A protein surface made of small hydrophobic side chains and glycine-rich backbone, with charged groups scattered among them, poses a chemical problem: a binder has to cover the nonpolar parts closely while accommodating the polar ones. The site considered here lay on Hcp, the tube protein of the type VI secretion system, from Thermomonas sp. No experiment stands behind this account, as every structure and every judgment about binding was computed.

The target sequence: MAGVDAFLKLDGIKGESTDKSHKDEIEILSFSWGCHSSTSIGQGGGGGVGKATFSDFTFQKKVDISSPKLALIAARGDHIRSAKISVRKAGGAAGQVDYQVYDLEKIYVTGVQISGGDGGVFYETLTLSPTKFKWEYKQQGDDGSLTGNMAVTVDRAANTAQ

The starting binder: SWVDEIKKFFLAMIRKAEKQAKKSPEIFEEMVEIIKKMMKELEEEFDDEELKKMLKDLRKELEELEKKAKQ

The two are predicted to dock like this:
Amino acid sequence: MAGVDAFLKLDGIKGESTDKSHKDEIEILSFSWGCHSSTSIGQGGGGGVGKATFSDFTFQKKVDISSPKLALIAARGDHIRSAKISVRKAGGAAGQVDYQVYDLEKIYVTGVQISGGDGGVFYETLTLSPTKFKWEYKQQGDDGSLTGNMAVTVDRAANTAQ
Amino acid sequence: SWVDEIKKFFLAMIRKAEKQAKKSPEIFEEMVEIIKKMMKELEEEFDDEELKKMLKDLRKELEELEKKAKQ
């Protein structure tokens, strides 16, 4: 399989997945997010404390039944209470496993852009801006089972107070 | 307005479907059915008169495009 085997679950919004473990979720072709730090090296009394900045989550997906509702939410400026991104890979003897999970909270839809069209398939770029998210990575053992768990929590509202 | 933004969303889909009308009438019809289904779902979930009026106008445009594709 090429690309990311990933699903996006949005509170109150159904997608079209027929996957046994992710039924009615939104199928994601790819997604990205990023973090960078601005650090002042060598300035006034040594290295400064940089602030981490996090980009929005950007998704490539086929247009599905969720798309007009997402466009409505974006246009009205409403927010989505919670969301989950599940990233899956082959688990060997254990079957397919979700080895990365993101839990997003208080999400604004900051972009819905229609693209593609050749071959009769609509595509869209979806951009989500959560106020807080948790990223869990589950380490995979030699037999494909999940053996460990690491997690990171990002809270944009508390970024400067912490 | 937010109704205008929803109109732009559906117009973008309609324009892409229209490009398929000459290439493949079958693909065009499939795309039109997707657009109609999305309009119906949105209208059923949201009770707003301006939205309903705008969707009614877009349905008329879709019907005209379907008529042209039969020619």
């Amino acid at each position: 399989m090429a690309g990311v085997d990933a699903f996006l679950k949005l509170d109150g919004i159904k997608g079209e997945s027929t996957d046994k473990s992710h039924k009615d979720e939104i199928e994601i072709l790819s997604f990205s997010w990023g973090c960078h730090s601005s650090t002042s090296i060598g300035q006034g009394g040594g290295g400064g404390v940089g602030k981490a900045t996090f980009s929005d989550f950007t998704f490539q997906k086929k247009v599905d039944i969720s798309s007009p509702k997402l466009a409505l939410i974006a246009a009205r400026g409403d927010h989505i209470r919670s969301a989950k991104i599940s990233v899956r890979k082959a688990g060997g003897a254990a079957g397919q496993v979700d080895y990365q999970v993101y839990d997003l909270e208080k999400i604004y839809v900051t972009g819905v852009q229609i693209s593609g069209g050749d071959g009769g398939v609509f595509y869209e770029t979806l951009t989500l801006s959560p106020t807080k998210f948790k990223w869990e990575y589950k380490q995979q053992g030699d037999d494909g089972s999940l053996t460990g768990n690491m997690a990171v929590t990002v809270d944009r509202a508390a970024n400067t107070a912490q | 307005s937010w109704v205008d933004e929803i109109k732009k969303f559906f117009l973008a889909m309609i324009r892409k479907a229209e490009k398929q009308a000459k290439k493949s009438p079958e693909i065009f019809e499939e795309m039109v059915e997707i657009i109609k289904k999305m309009m119906k779902e949105l209208e059923e979930e949201f009770d707003d008169e301006e939205l309903k009026k705008m969707l009614k106008d877009l349905r008329k445009e879709l019907e005209e495009l379907e008529k042209k594709a039969k020619q």

In the starting model, the binder's first helix ran from the target's helical residues A71, L72 and A75 across to the strand residues V112, I114 and F122. Its second helix reached from the target loop at G119 and G120 back to P68, K69 and L72. Each trial was compared with the reference, meaning the best design so far. Mutated residues always belong to the binder.

The first trial, A12R, replaced a first-helix alanine that had no steady contact with the target. By the model, binding was about as likely as before. The arginine only grazed target V112. Elsewhere, binder K23 formed a salt bridge with target D118 and binder K16 left target I114, with no net benefit.

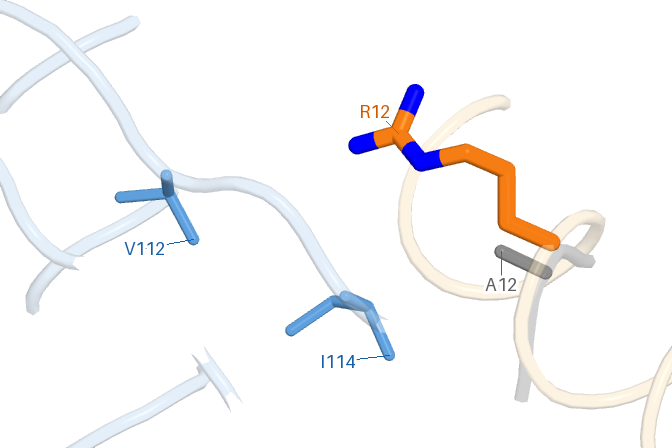
A12R beside target V112 and I114, with the old side chain in gray, the new one in orange and target residues in blue. Each close-up shows one of several predicted models, with close polar atoms joined by dashes; the text counts only contacts that most of the models share.

K23Y changed another first-helix residue that had no lasting partner in the reference. The predicted chance of binding stayed about level. Tyrosine found no partner either, so this position probably contributed little.

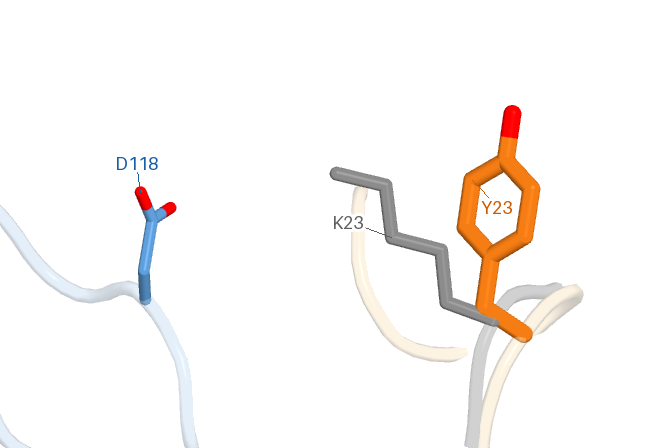
K23Y, with target D118.

I6D put aspartate in place of a first-helix isoleucine that rested against target A71 and L72. The model judged this design less likely to bind. It could not place the binder with confidence, so there were no new contacts to interpret. A charge is costly to bury against nonpolar side chains, which may explain the loss.

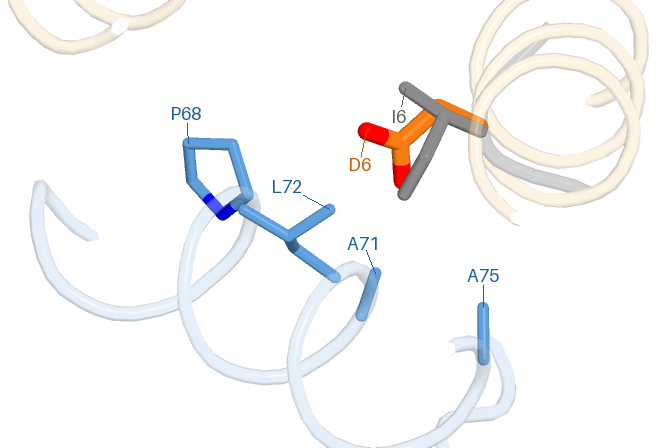
I6D, with target P68, A71, L72 and A75.

A17S added a hydroxyl to a first-helix alanine that had no steady target contact. Binding remained about equally likely, by the model. Serine just brushed target F122, apparently too lightly to matter.

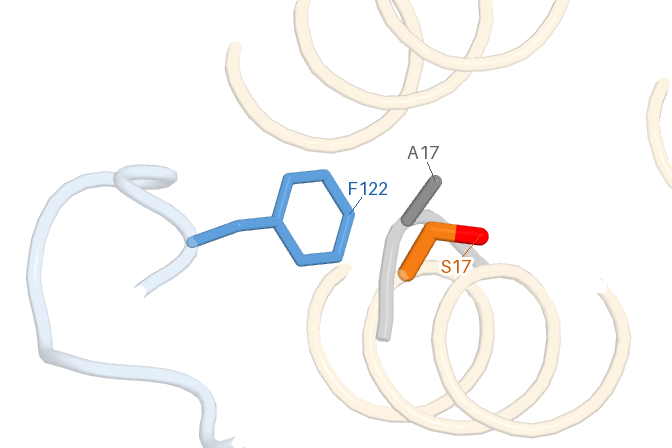
A17S, with target F122.

K16H altered a first-helix lysine lying along target I114, S115, G116 and F122. The model found little to choose between this design and the reference. Histidine lost I114, kept the others and made a hydrogen bond to the backbone of G116. The gain and the loss may have offset each other.

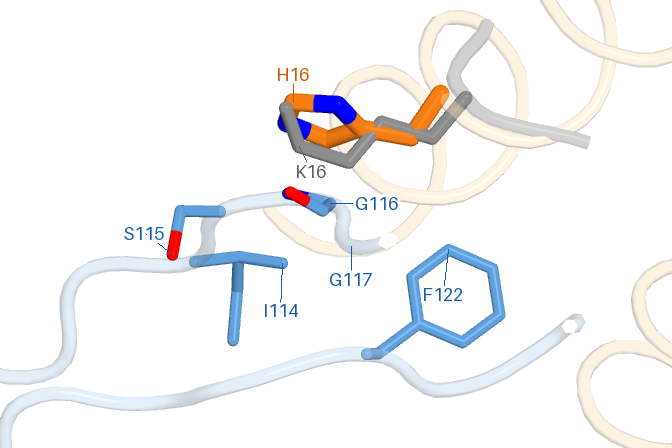
K16H, with target I114, S115, G116, G117 and F122.

F9Y added a hydroxyl to the first-helix ring that sat among target S67, P68, A71, V112 and I114. By the model, the design was far more likely to bind, and it became the reference. Tyrosine kept A71, V112 and I114, gave up S67 and P68, and hydrogen-bonded to target E124. Binder Q20 also gained a hydrogen bond to target D118, and binder I6 shifted from target L72 to A75. Tyrosine probably suited this spot because its ring could cover nonpolar surface while its hydroxyl served a nearby carboxylate.

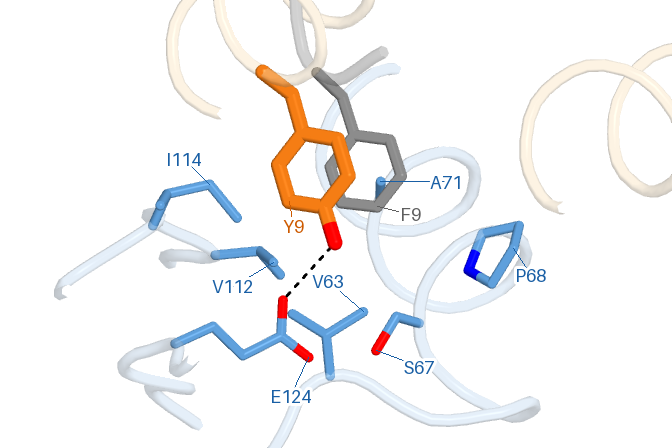
F9Y, with target V63, S67, P68, A71, V112, I114 and E124.

L42Q exchanged a second-helix leucine that touched target P68 and L72 for a polar residue of similar size. This left the design far less likely to bind, according to the model. Glutamine held on to P68 but lost L72, and although binder I6 regained L72, that did not compensate. An amide was probably a poor cover for a patch with so little to hydrogen-bond to.

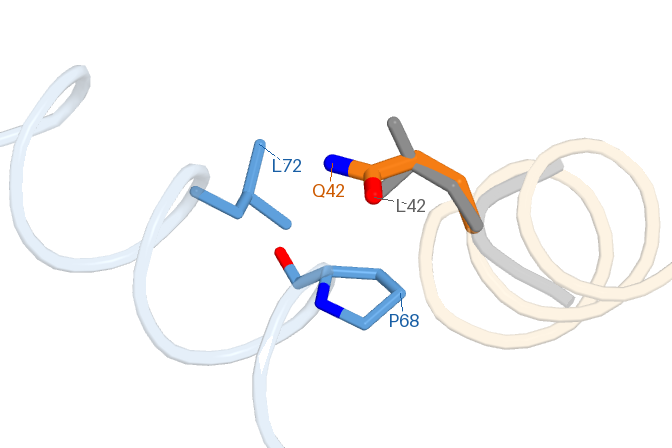
L42Q, with target P68 and L72.

E45K reversed the charge of a second-helix glutamate that lay against target K69 and formed a salt bridge with it. The modelled likelihood of binding fell sharply. The new lysine placed its positive charge close to that of K69, so the likely cause was an attraction turned into a repulsion.

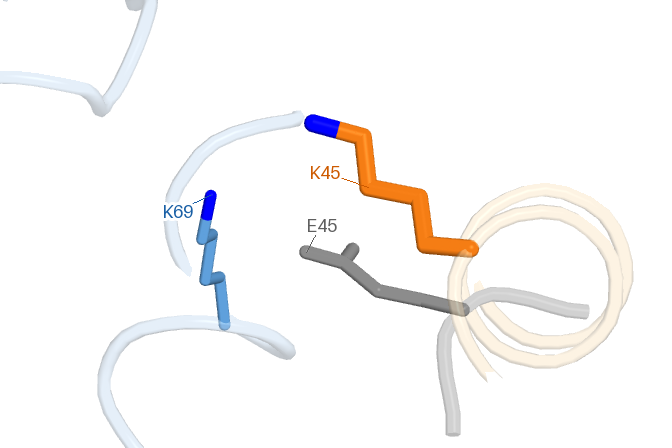
E45K, with target K69.

M38L replaced a second-helix methionine that touched target V63 and P68. The model rated the result more likely to bind, and it became the reference, with Y9 carried along. Leucine touched only P68, so the contacts did not explain the gain. Perhaps the less flexible side chain gave up less freedom on settling against the proline.

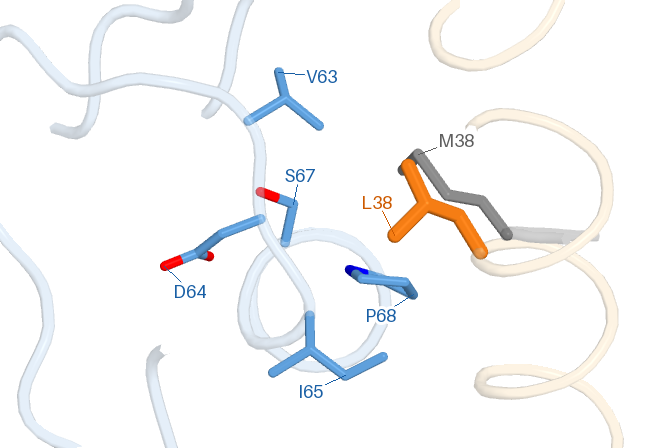
M38L, with target V63, D64, I65, S67 and P68.

M13L made the same substitution in the first helix, where methionine now contacted target I114 and F122. Binding was neither more nor less likely, by the model. Leucine kept both partners while a few neighbouring contacts shifted, suggesting that either nonpolar side chain could do this job.

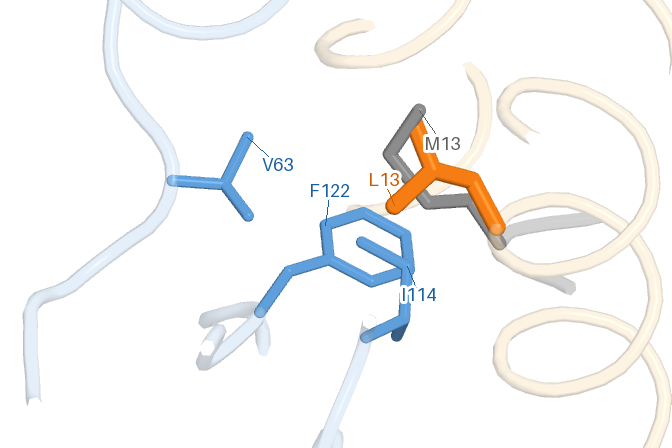
M13L, with target V63, I114 and F122.

The next trial combined K16G, I34A and L38Y. In the reference, K16 touched target I114, G116 and F122, while in the second helix I34 touched F122 and L38 touched P68. Together the mutations made the design far less likely to bind in the model. Glycine only skimmed target G117, alanine had no steady contact, and tyrosine spread over target V63, D64 and P68. Uncovering F122, weakening a helix with glycine and crowding position 38 were all plausible causes, but the trial could not separate them.

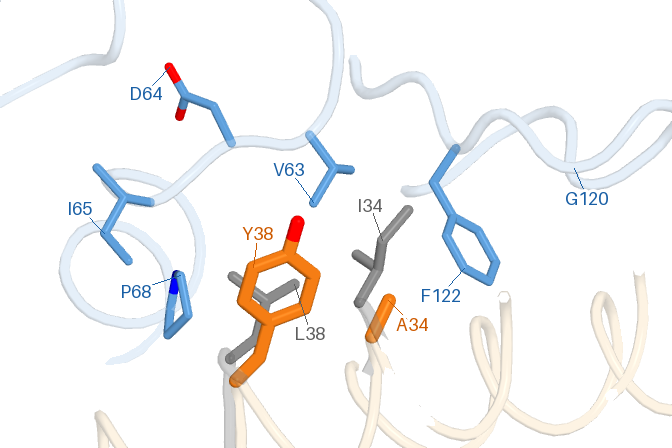
L38Y and I34A, with target V63, D64, I65, P68, G120 and F122.

I34R changed that isoleucine beside target F122 on its own. The model's estimate of binding hardly moved. Arginine still lay against F122, and it added a salt bridge to target E16 and a hydrogen bond to the backbone of target V63. Such bonds must compete with water, which may be why they brought no net gain.

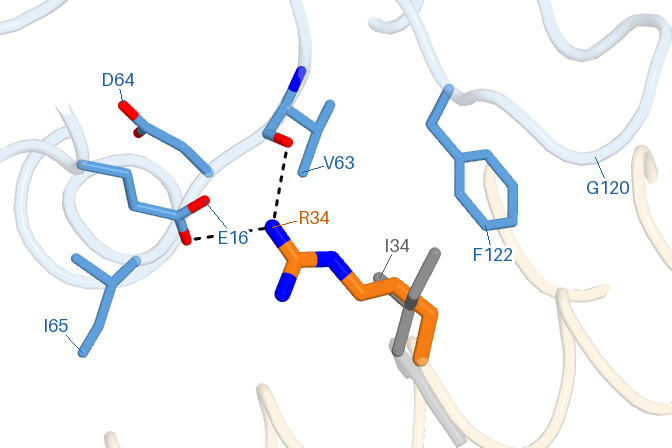
I34R, with target E16, V63, D64, I65, G120 and F122.

I27G removed a second-helix side chain that leaned on target G119. By the model, the design was about as likely to bind as the reference. Glycine came only faintly into contact with G119 and G120, so the isoleucine's hold on this loop had probably been worth little.

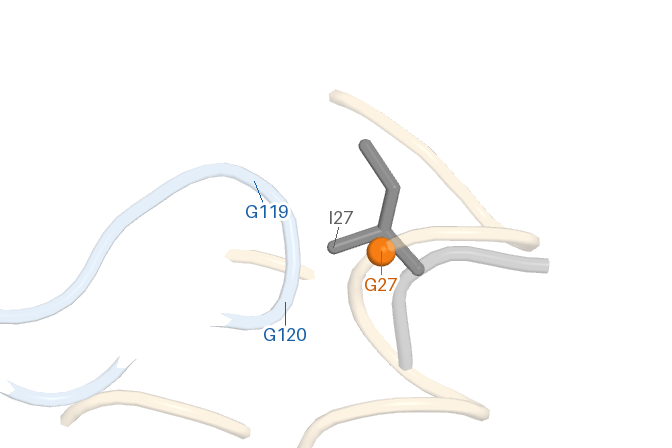
I27G, with target G119 and G120.

E30R reversed the charge of a second-helix residue that just reached target G120. The predicted likelihood of binding was essentially unchanged. Arginine made the same slight contact. Unlike position 45, this one had no charged partner, which probably accounted for the tolerance.

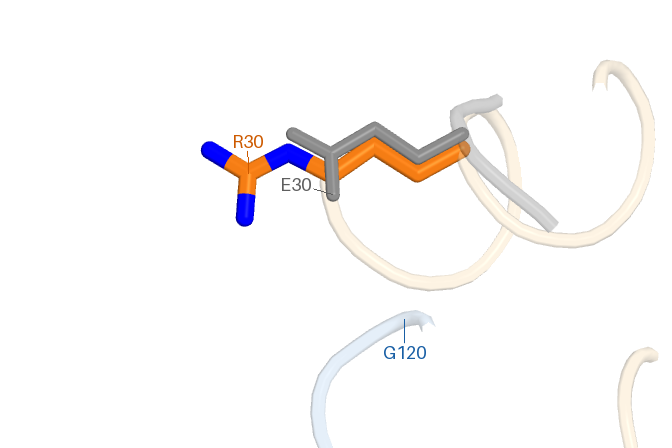
E30R, with target G120.

K16I, K37R and F46V were then tried together. K16 lay on target I114, G116 and F122, K37 in the second helix grazed target I65, and F46 in the following loop touched target L72 and R76. The combination was more likely to bind, by the model, and all three mutations passed into the new reference. Isoleucine covered G116, G117 and F122, arginine had no steady contact, and valine kept only L72. Binder M31 also reached target D118. A nonpolar residue may have suited the exposed glycine backbone and the F122 ring, but no mutation was tested alone, so none could take the credit.

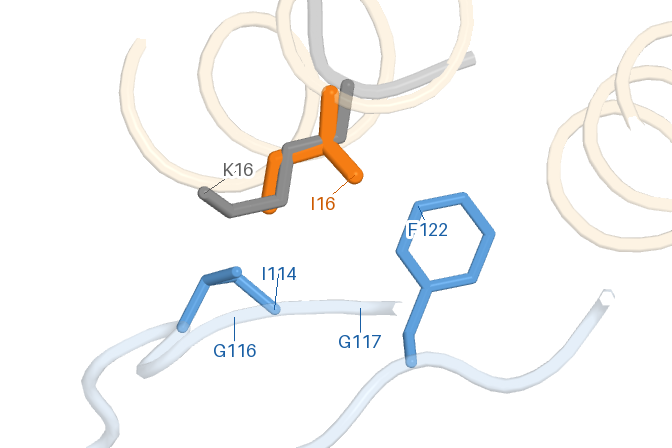
K16I, with target I114, G116, G117 and F122.

I6F enlarged the isoleucine that by now rested on target A71 and A75. The design came out less likely to bind in the model. Phenylalanine touched A71 and L72, while binder W2 lost target R76, Y9 lost A71 and L42 lost P68. The ring probably displaced its neighbours. Taken with I6D, this suggested that both size and polarity mattered here.

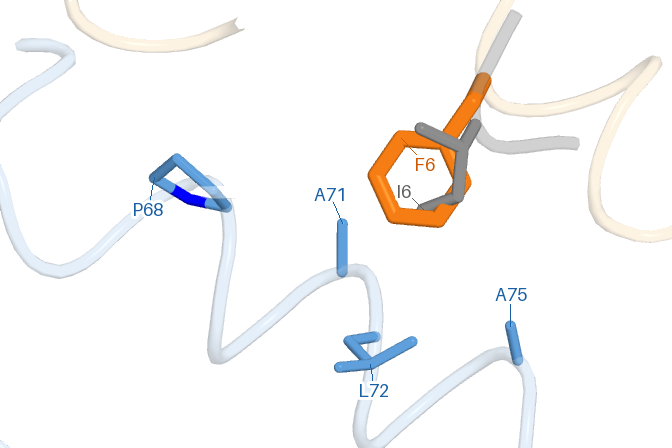
I6F, with target P68, A71, L72 and A75.

Another trial joined M13L, E30K and I34R. M13 touched target I114 and F122, E30 brushed G119 and G120, and I34 lay against F122. The model put the chance of binding about level with the reference. All three replacements kept those contacts, and arginine again bonded to target E16 and the V63 backbone, while binder I6, I16 and M31 lost some contact. The result agreed with the neutral single mutations at these positions.

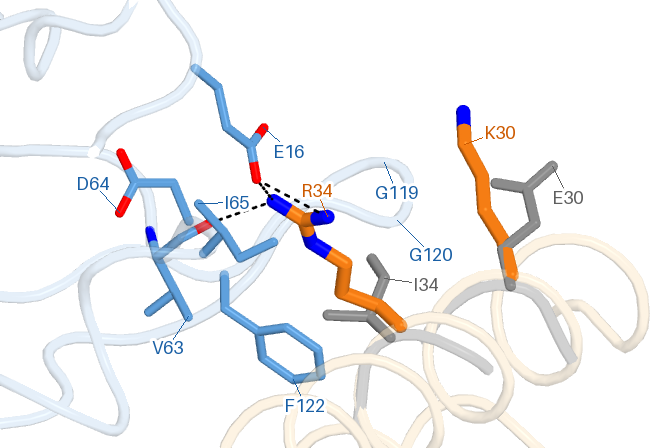
I34R and E30K, with target E16, V63, D64, I65, G119, G120 and F122.

The best design overall therefore carried F9Y, K16I, K37R, M38L and F46V. By the model it was far more likely to bind than the starting design, and its interface was predicted with confidence.

Its sequence: SWVDEIKKYFLAMIRIAEKQAKKSPEIFEEMVEIIKRLMKELEEEVDDEELKKMLKDLRKELEELEKKAKQ

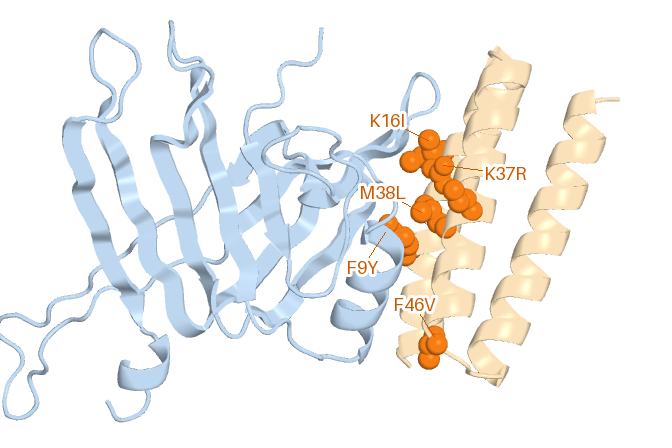
The whole final complex, with the target in pale blue, the binder in pale orange and the side chains that differ from the start as orange spheres.

For this target, the predictions favored a close nonpolar fit supported by well-placed polar groups. Binder position 9 did best with tyrosine, its ring on target A71, V112 and I114 and its hydroxyl at E124. Position 45 called for a negative charge opposite target K69. Along the target helix, medium-sized aliphatic residues were preferred: isoleucine at 6 and leucine at 38 and 42. Binder W2 covered target L72, A75 and R76 but was never varied. Around target F122, the best design offered nonpolar side chains at 13, 16, 31, 34 and 35, although 13 also accepted leucine, 16 histidine and 34 arginine. Positions 12, 17, 23, 27 and 30 tolerated the changes tried. The model disfavored aspartate or a bulky ring at 6, a polar amide at 42, a positive charge at 45, and shrinking 16 and 34 while enlarging 38.